User: The target is an arsenate reductase from Neisseriales: MRVQYYHNPACSKSRQGLATLQARGIEVELVSYLQQPPSVEELDRLLQRLGMDDPRQLMRQQEAEFKELGLAEASLSRAHLLAAMVAHPRLIERPIVVCGEQALVARPSERLAPWLDALFGASAA

My starting antibody Fv is: VH: EVQLVESGGGLVQPGGSLRLSCAASGYTISKYEMNWVRQAPGKGLEWVGMIFASVDSTRYNQKFKDRFTISVDKSKNTLYLQMNSLRAEDTAVYYCARDDDDDYDDDSKYWGQGTLVTVSS VL: DIQMTQSPSSLSASVGDRVTITCRASKTIDIYLAWYQQKPGKAPKLLIYSSDRLASGVPSRFSGSGSGTDFTLTISSLQPEDFATYYCQQIGYEQFTFGQGTKVEIK

Predicted starting complex, target first:
């Protein structure tokens, strides 16, 4: 079993999610998105897997860049919002777990275990 | 609301052992990263280690790995630091702390007031 | 292990002075650095997280900067309540190491 994991090592929720994956023996491919931001195309696919229509749903809206760049403005295009996340990866909410066509933002951390059960441990009782 | 209270400090001889406690209230301790940090008199802060009790995951400052053990008793909502083979340089105030980044507005950390350990013959 | 070296170890300053404290990591830690303030007999207080983000309730005279290995905490106009010891901490790598501290004293 293998997942991609968008990880911020300075974030305790990101560390907690990683510890949960490791305790289950799940192979983790770490995505260091702050150092090597995902492309606009990768973010677009990620939003689709997350079921998020508005890119702002994946943004940390309390980050200074959100206000400074005026990202709440309703007239901004999807392309503009995606480009903003690539240019300012601190905007990207974390942690994110990706398995195939499914993804989860593991906040609060308690969301992760049931999601993993549904993917890997869910079987007829 | 969140409160952390350390206890169990005191005077101990070199080579001795001591267990520190950190009683947590206002939240469930196993849901958060818990840390131990120490400060020798007149010296700087030193990270000791951390635990995620929900998955029994620990991490230690390499300096202490062989002598110190971090654990949690979930039923008592209490964090522990077991210190063995104590030395004079382990004399310090020991703090427990909770990392709190559930709030998108800031990354806060809650601290206890500390408990003093004195290692002296 | 990542070593965190603060400079200076101590300084004397007057109210109104601009104070600059630096912190150098032995390896890159990207932006994964925090600054703490500690007054005697008290637990540390978070000032800055992620290199340059002010924690809630921290006055705007405090600012942080840097990435990679070199980081700076600046107090633009020192106030009487700012006489304290300041610590940097890296939290990007497994050991979460602190700098040795910088004591800011009244001149």
């Amino acid at each position: 079993m293998r997942v991609q994991y968008y990880h911020n090592p300075a974030c305790s929720k990101s560390r907690q999610g990683l510890a949960t994956l490791q305790a289950r023996g799940i192979e983790v491919e770490l995505v260091s998105y702050l150092q090597q931001p995902p492309s606009v195309e990768e973010l677009d696919r990620l939003l689709q897997r997350l079921g998020m229509d508005d890119p702002r749903q994946l943004m940390r809206q309390q980050e200074a860049e959100f206000k400074e760049l005026g990202l709440a403005e309703a007239s901004l295009s999807r392309a503009h919002l995606l480009a903003a996340m690539v240019a300012h990866p601190r905007l990207i909410e974390r942690p994110i777990v990706v398995c195939g066509e499914q993804a989860l933002v593991a906040r609060p951390s308690e969301r992760l275990a049931p999601w993993l059960d549904a993917l890997f441990g869910a079987s007829a009782a | 609301e969140v409160q952390l209270v350390e206890s169990g400090g005191g005077l101990v001889q070199p080579g001795g052992s001591l267990r520190l406690s950190c009683a947590a209230s206002g939240y469930t301790i196993s849901k958060y990263e818990m840390n131990w940090v120490r400060q020798a008199p007149g010296k700087g802060l030193e990270w000791v280690g951390m635990i995620f009790a929900s998955v029994d995951s620990t991490r230690y400052n390499q300096k202490f790995k062989d002598r110190f053990t971090i654990s949690v008793d979930k039923s008592k909502n209490t964090l522990y630091l077991q210190m063995n083979s104590l030395r004079a340089e382990d004399t310090a105030v020991y703090y427990c702390a909770r990392d709190d980044d559930d709030d998108y507005d800031d990354d806060s950390k809650y601290w206890g007031q500390g408990t003093l350990v004195t290692v002296s013959s | 292990d990542i070593q965190m070296t603060q400079s200076p170890s101590s300084l004397s300053a007057s109210v109104g002075d601009r104070v600059t404290i630096t912190c150098r990591a032995s390896k890159t830690i990207d932006i994964y650095l925090a600054w703490y303030q500690q007054k005697p007999g008290k637990a540390p207080k978070l000032l800055i997280y992620s290199s340059d983000r002010l924690a809630s309730g921290v006055p705007s005279r405090f600012s942080g900067s840097g990435s990679g290995t070199d980081f700076t905490l600046t107090i633009s106009s020192l106030q009487p309540e700012d006489f304290a010891t300041y610590y940097c901490q890296q939290i990007g790598y497994e050991q979460f190491t602190f700098g040795q501290g910088t004591k800011v004293e009244i001149k």

Where does it sit?

Reply: It covers the target helix running through S12, R15, Q16 and A19, the loop before it at P9 and A10, and a charged patch around E63 and R90. Every structure and binding effect here is computed, not measured. Numbering is sequential along each chain, and each mutant is compared with the template, the best design so far.

User: Take heavy-chain F52->Y + light-chain E94->I. F52 rests against target R15, Q16 and A19, while E94 has no stable contact. I only have budget for mutants that improve binding. Does this qualify?

Reply: It doesn't; predicted binding goes down. Y52 keeps only Q16, and I94 finds no partner. Thinner packing along the helix may contribute, but neither swap is isolated.

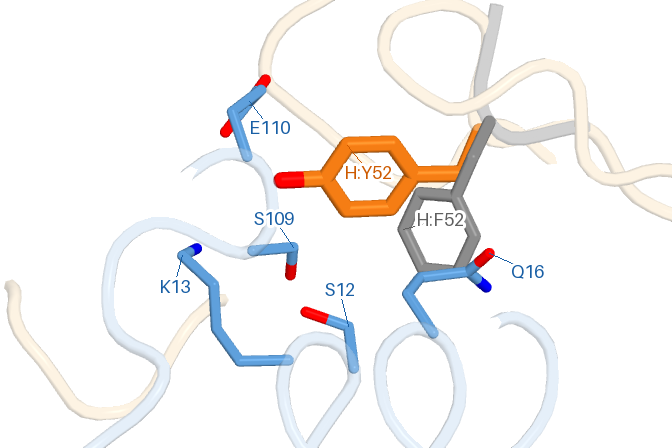
Heavy-chain F52->Y near target S12, K13 and Q16, with the old binder overlaid on the new pose, the old side chain gray, the new one orange and target residues blue. The close-ups each come from a single predicted structure, whose polar contacts are dashed; only those that persist from model to model count as bonds in the text.

User: Does heavy-chain F52->Y + A53->G strengthen binding? F52 has those same helix contacts, and A53 has none.

Reply: Yes, it strengthens predicted binding, and this becomes the template. Y52 again keeps only Q16, but heavy-chain E33 now meets Q16 too, and the heavy-chain D100 backbone hydrogen-bonds to target S12. G53 makes no contact, though its flexibility may help the loop settle.

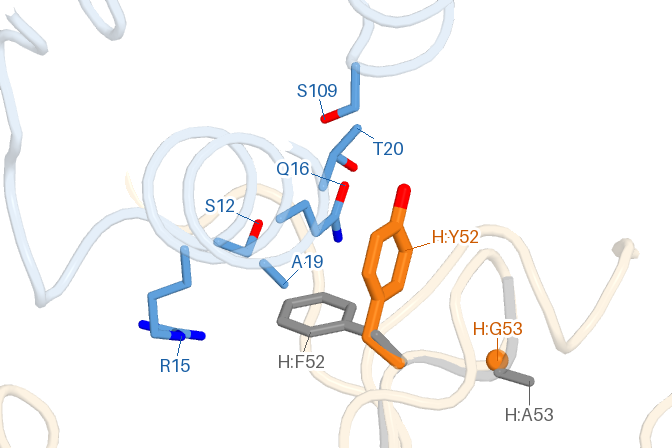
Heavy-chain F52->Y + A53->G beside target R15, Q16 and A19.

User: Heavy-chain S57 grazes target A19, and light-chain Y32 lies against target N8, P9, A10 and L34. Is S57->R + Y32->F likely to strengthen binding?

Reply: No, it is predicted to weaken it greatly. R57 packs against A19, while F32 loses N8. The missing hydroxyl may matter, as may extra positive charge near target R15.

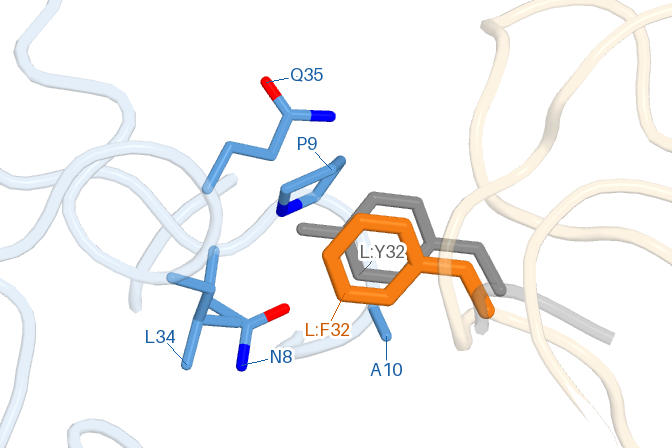
Light-chain Y32->F beside target N8, P9, A10 and L34.

User: Heavy-chain Y32 brushes target Q16. Light-chain R53 forms a salt bridge with target E63 but sits near the positive R90. Does Y32->T + R53->E make my budget?

Reply: It doesn't; computed binding falls sharply. T32 still brushes Q16. E53 pairs with R90 but lies near E63, trading one repulsion for another. That, or losing the heavy-chain aromatic ring, could be responsible.

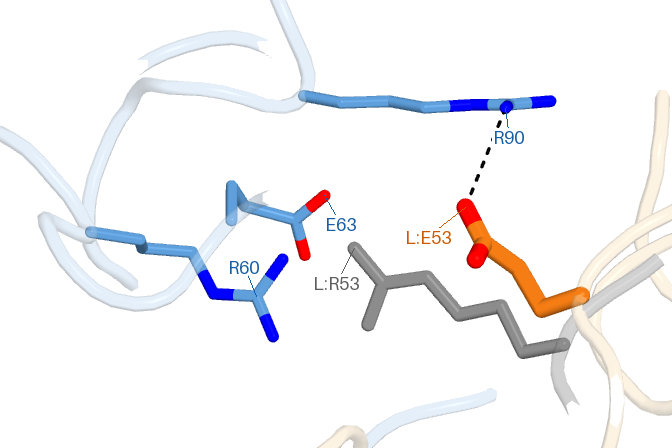
Light-chain R53->E among target R60, E63 and R90.

User: Does heavy-chain S57->W + light-chain D52->L strengthen binding? S57 grazes target A19, and D52 bridges to target R90.

Reply: No, modelled binding stays about the same. W57 covers target R15 and A19, while L52 gives up the bridge. The effects may cancel, or both may be small.

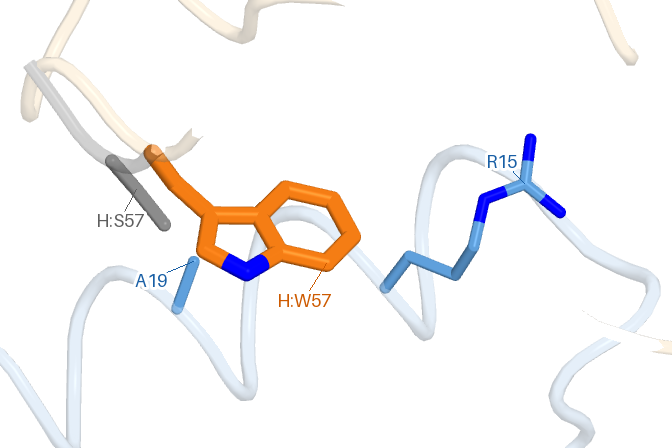
Heavy-chain S57->W beside target R15 and A19.

User: Is heavy-chain S57->T + Y104->A likely to help? These residues only skim target A19 and E93, respectively.

Reply: No, it probably weakens binding a great deal. T57 packs against A19, but heavy-chain V55 loses target A19 and A23, and A104 hardly reaches target R60 and E63. The tyrosine may support its loop more than its contacts suggest.

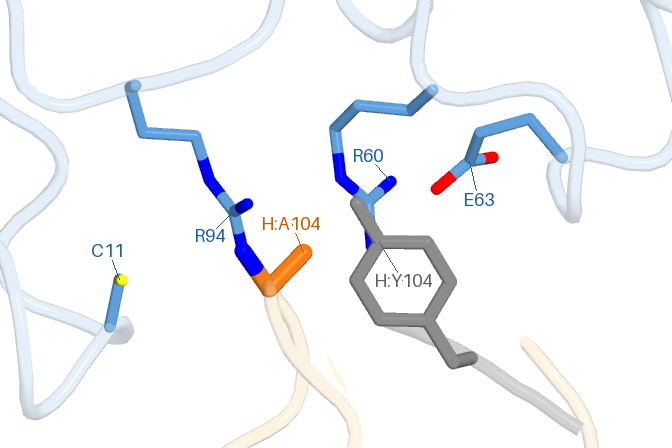
Heavy-chain Y104->A near target C11, R60 and E63, with the old binder overlaid.

User: Heavy-chain D101 lightly touches target S12, K13 and R107, and D105 has no steady partner. Does D101->L + D105->P qualify for my budget?

Reply: It doesn't; predicted binding drops. L101 makes a backbone hydrogen bond with S12, heavy-chain D100 loses its own, and P105 stays out of contact. Removing two acids near a basic surface, or stiffening the loop, may be costly.

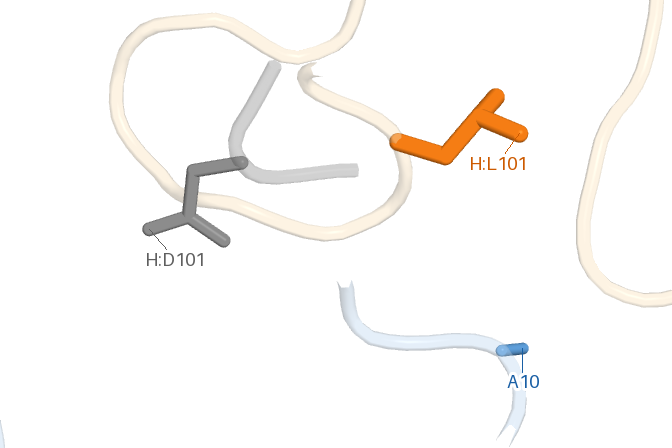
Heavy-chain D101->L near target A10, with the old binder overlaid.

User: Does light-chain D52->E + F96->E strengthen binding? D52 pairs with target R90, and F96 leans on target R15.

Reply: No, computed binding gets weaker. Neither glutamate holds a contact. Since the D52->L mutant loses the same bridge without a net cost, I suspect the lost ring, or an unpaired charge in its place.

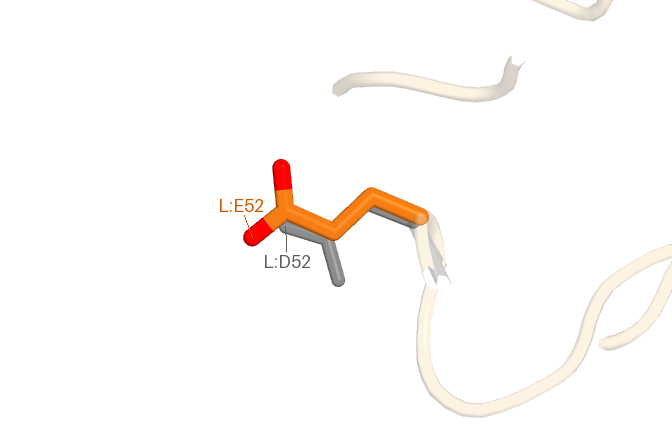
Light-chain D52->E with the old binder overlaid and no target residue close enough to draw.

User: Is light-chain R53->K + F96->M likely to strengthen it? R53 bridges to target E63 near R90, and F96 leans on target R15.

Reply: No, probably neutral. K53 has no steady contact and M96 just grazes R15, while heavy-chain D103 gains a bridge to target R107. The E63 bridge looks dispensable, and a nonpolar side chain may suffice at light-chain 96.

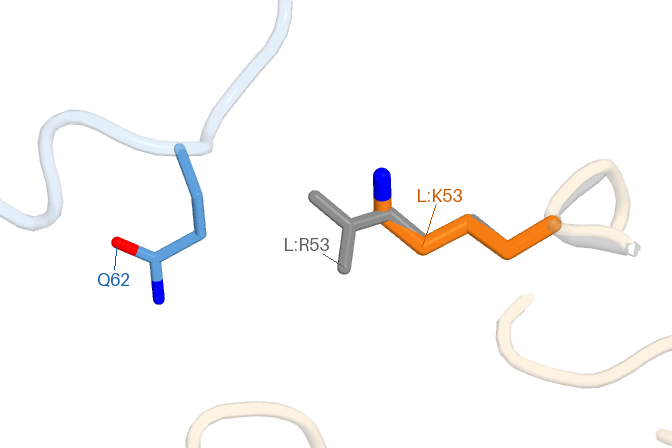
Light-chain R53->K near target Q62, with the old binder overlaid.

User: Heavy-chain Y52 sits against target Q16, and D101 skims target S12, K13 and R107. Is Y52->W + D101->S worth my budget?

Reply: It isn't; predicted binding is flat. W52 spans target R15, Q16 and A19, and S101 hydrogen-bonds to target A10 and S12. Heavy-chain E33 loses Q16 and D100 loses S12, perhaps offsetting those gains.

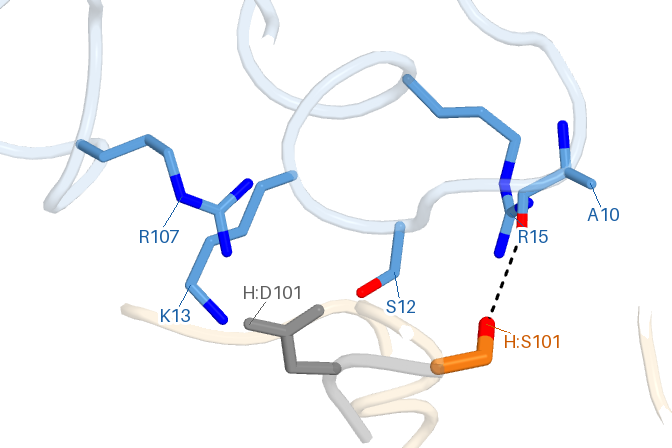
Heavy-chain D101->S among target A10, S12, K13 and R107.

User: Does heavy-chain Y32->W + light-chain I91->T strengthen binding? Y32 brushes target Q16, and I91 presses against target A10.

Reply: No, modelled binding gets much weaker. W32 only skims target K13 and Q16, and T91 hardly reaches target P9 and A10. A small polar residue may cover that nonpolar spot poorly, though both replacements of heavy-chain Y32 also accompany large losses.

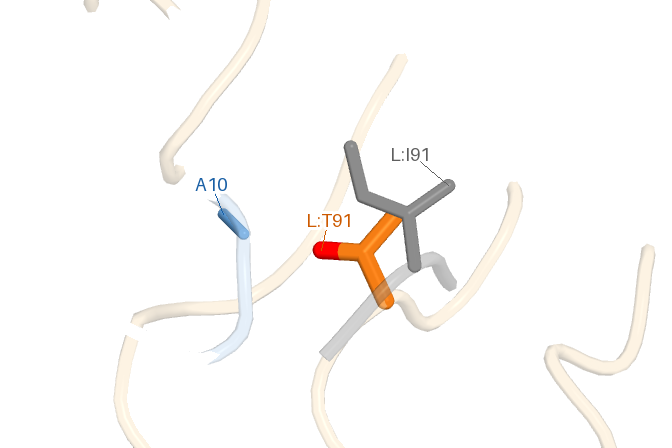
Light-chain I91->T beside target A10.

User: Heavy-chain Y104 grazes target E93, and light-chain G92 grazes target P9 and A10. Is Y104->F + G92->E likely to help?

Reply: No, expected binding is far weaker. F104 packs against target Q62, and E92 only brushes P9. The contacts don't explain the drop; the tyrosine hydroxyl or glycine's backbone freedom may matter.

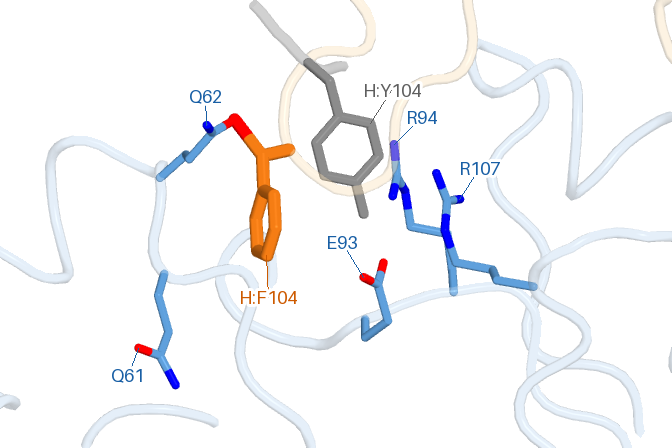
Heavy-chain Y104->F near target Q62, E93 and R107.

User: Heavy-chain S108 has no stable contact, and light-chain I91 presses against target A10. Does S108->F + I91->Y earn a place in my budget?

Reply: It does; predicted binding goes up, making this the template. Y91 keeps A10, perhaps covering it better, while F108 could only act indirectly. Heavy-chain D99 trades its bridge to target R15 for a hydrogen bond to target S12, and heavy-chain D103 pairs with target R107.

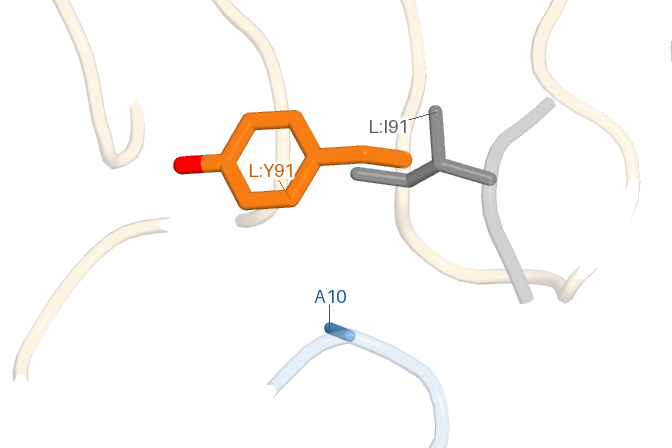
Light-chain I91->Y beside target A10.

User: Does heavy-chain D100->G + light-chain E94->I strengthen binding? D100 now has no steady partner, and E94 skims target H7, P9 and R15.

Reply: Yes, it strengthens computed binding, and both swaps are kept. I94 packs against R15, and the heavy-chain K31 and E33 backbones hydrogen-bond to target Q16. G100 makes no contact but may relax its loop. E94->I also appears in the weaker first mutant, so its value may depend on context.

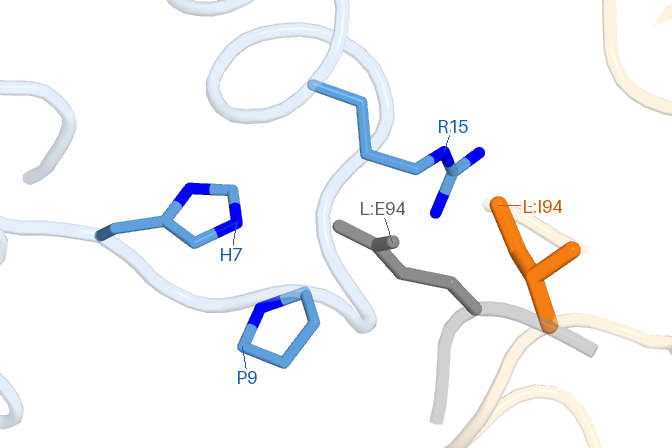
Light-chain E94->I beside target H7, P9 and R15.

User: Which design comes out best?

Reply: That last template, predicted to bind far better than the start, with a confidently modelled interface. It carries heavy-chain F52->Y + A53->G + D100->G + S108->F and light-chain I91->Y + E94->I: VH: EVQLVESGGGLVQPGGSLRLSCAASGYTISKYEMNWVRQAPGKGLEWVGMIYGSVDSTRYNQKFKDRFTISVDKSKNTLYLQMNSLRAEDTAVYYCARDGDDDYDDDFKYWGQGTLVTVSS VL: DIQMTQSPSSLSASVGDRVTITCRASKTIDIYLAWYQQKPGKAPKLLIYSSDRLASGVPSRFSGSGSGTDFTLTISSLQPEDFATYYCQQYGYIQFTFGQGTKVEIK

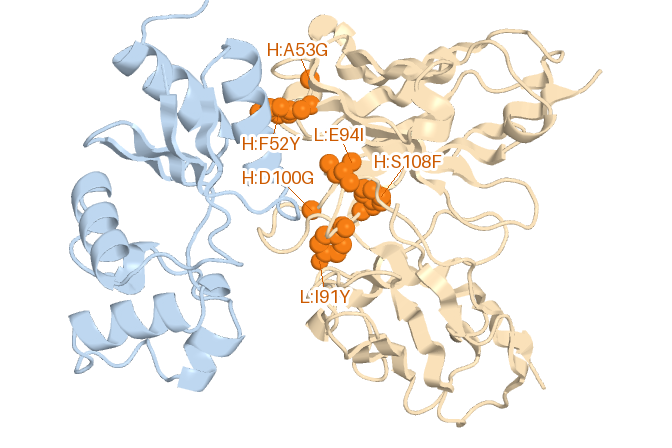
The final complex, with the target pale blue, the binder pale orange and side chains that differ from the start as orange spheres.

User: So what does this target want?

Reply: Along the target helix, the predictions favor acids at heavy-chain 33 for R15 and at 99 and 106 for S12, an aromatic at heavy-chain 52 against Q16, and a nonpolar heavy-chain V55 over A19, T20 and A23. Light-chain I94 adds packing against R15.

On the target's N8 to A10 loop, they favor tyrosines at light-chain 32 and 91. Further out, heavy-chain Y104 rests on target R60 and Q62, while light-chain D30 and heavy-chain K31 pair with target R90 and E110. Glycines at heavy-chain 53 and 100 may help through loop shape.

They argue against replacing heavy-chain Y32 or Y104 or light-chain Y32, shrinking light-chain 91, or putting glutamate at light-chain 53, 92 or 96. Because the swaps come in pairs, each of these remains an inference.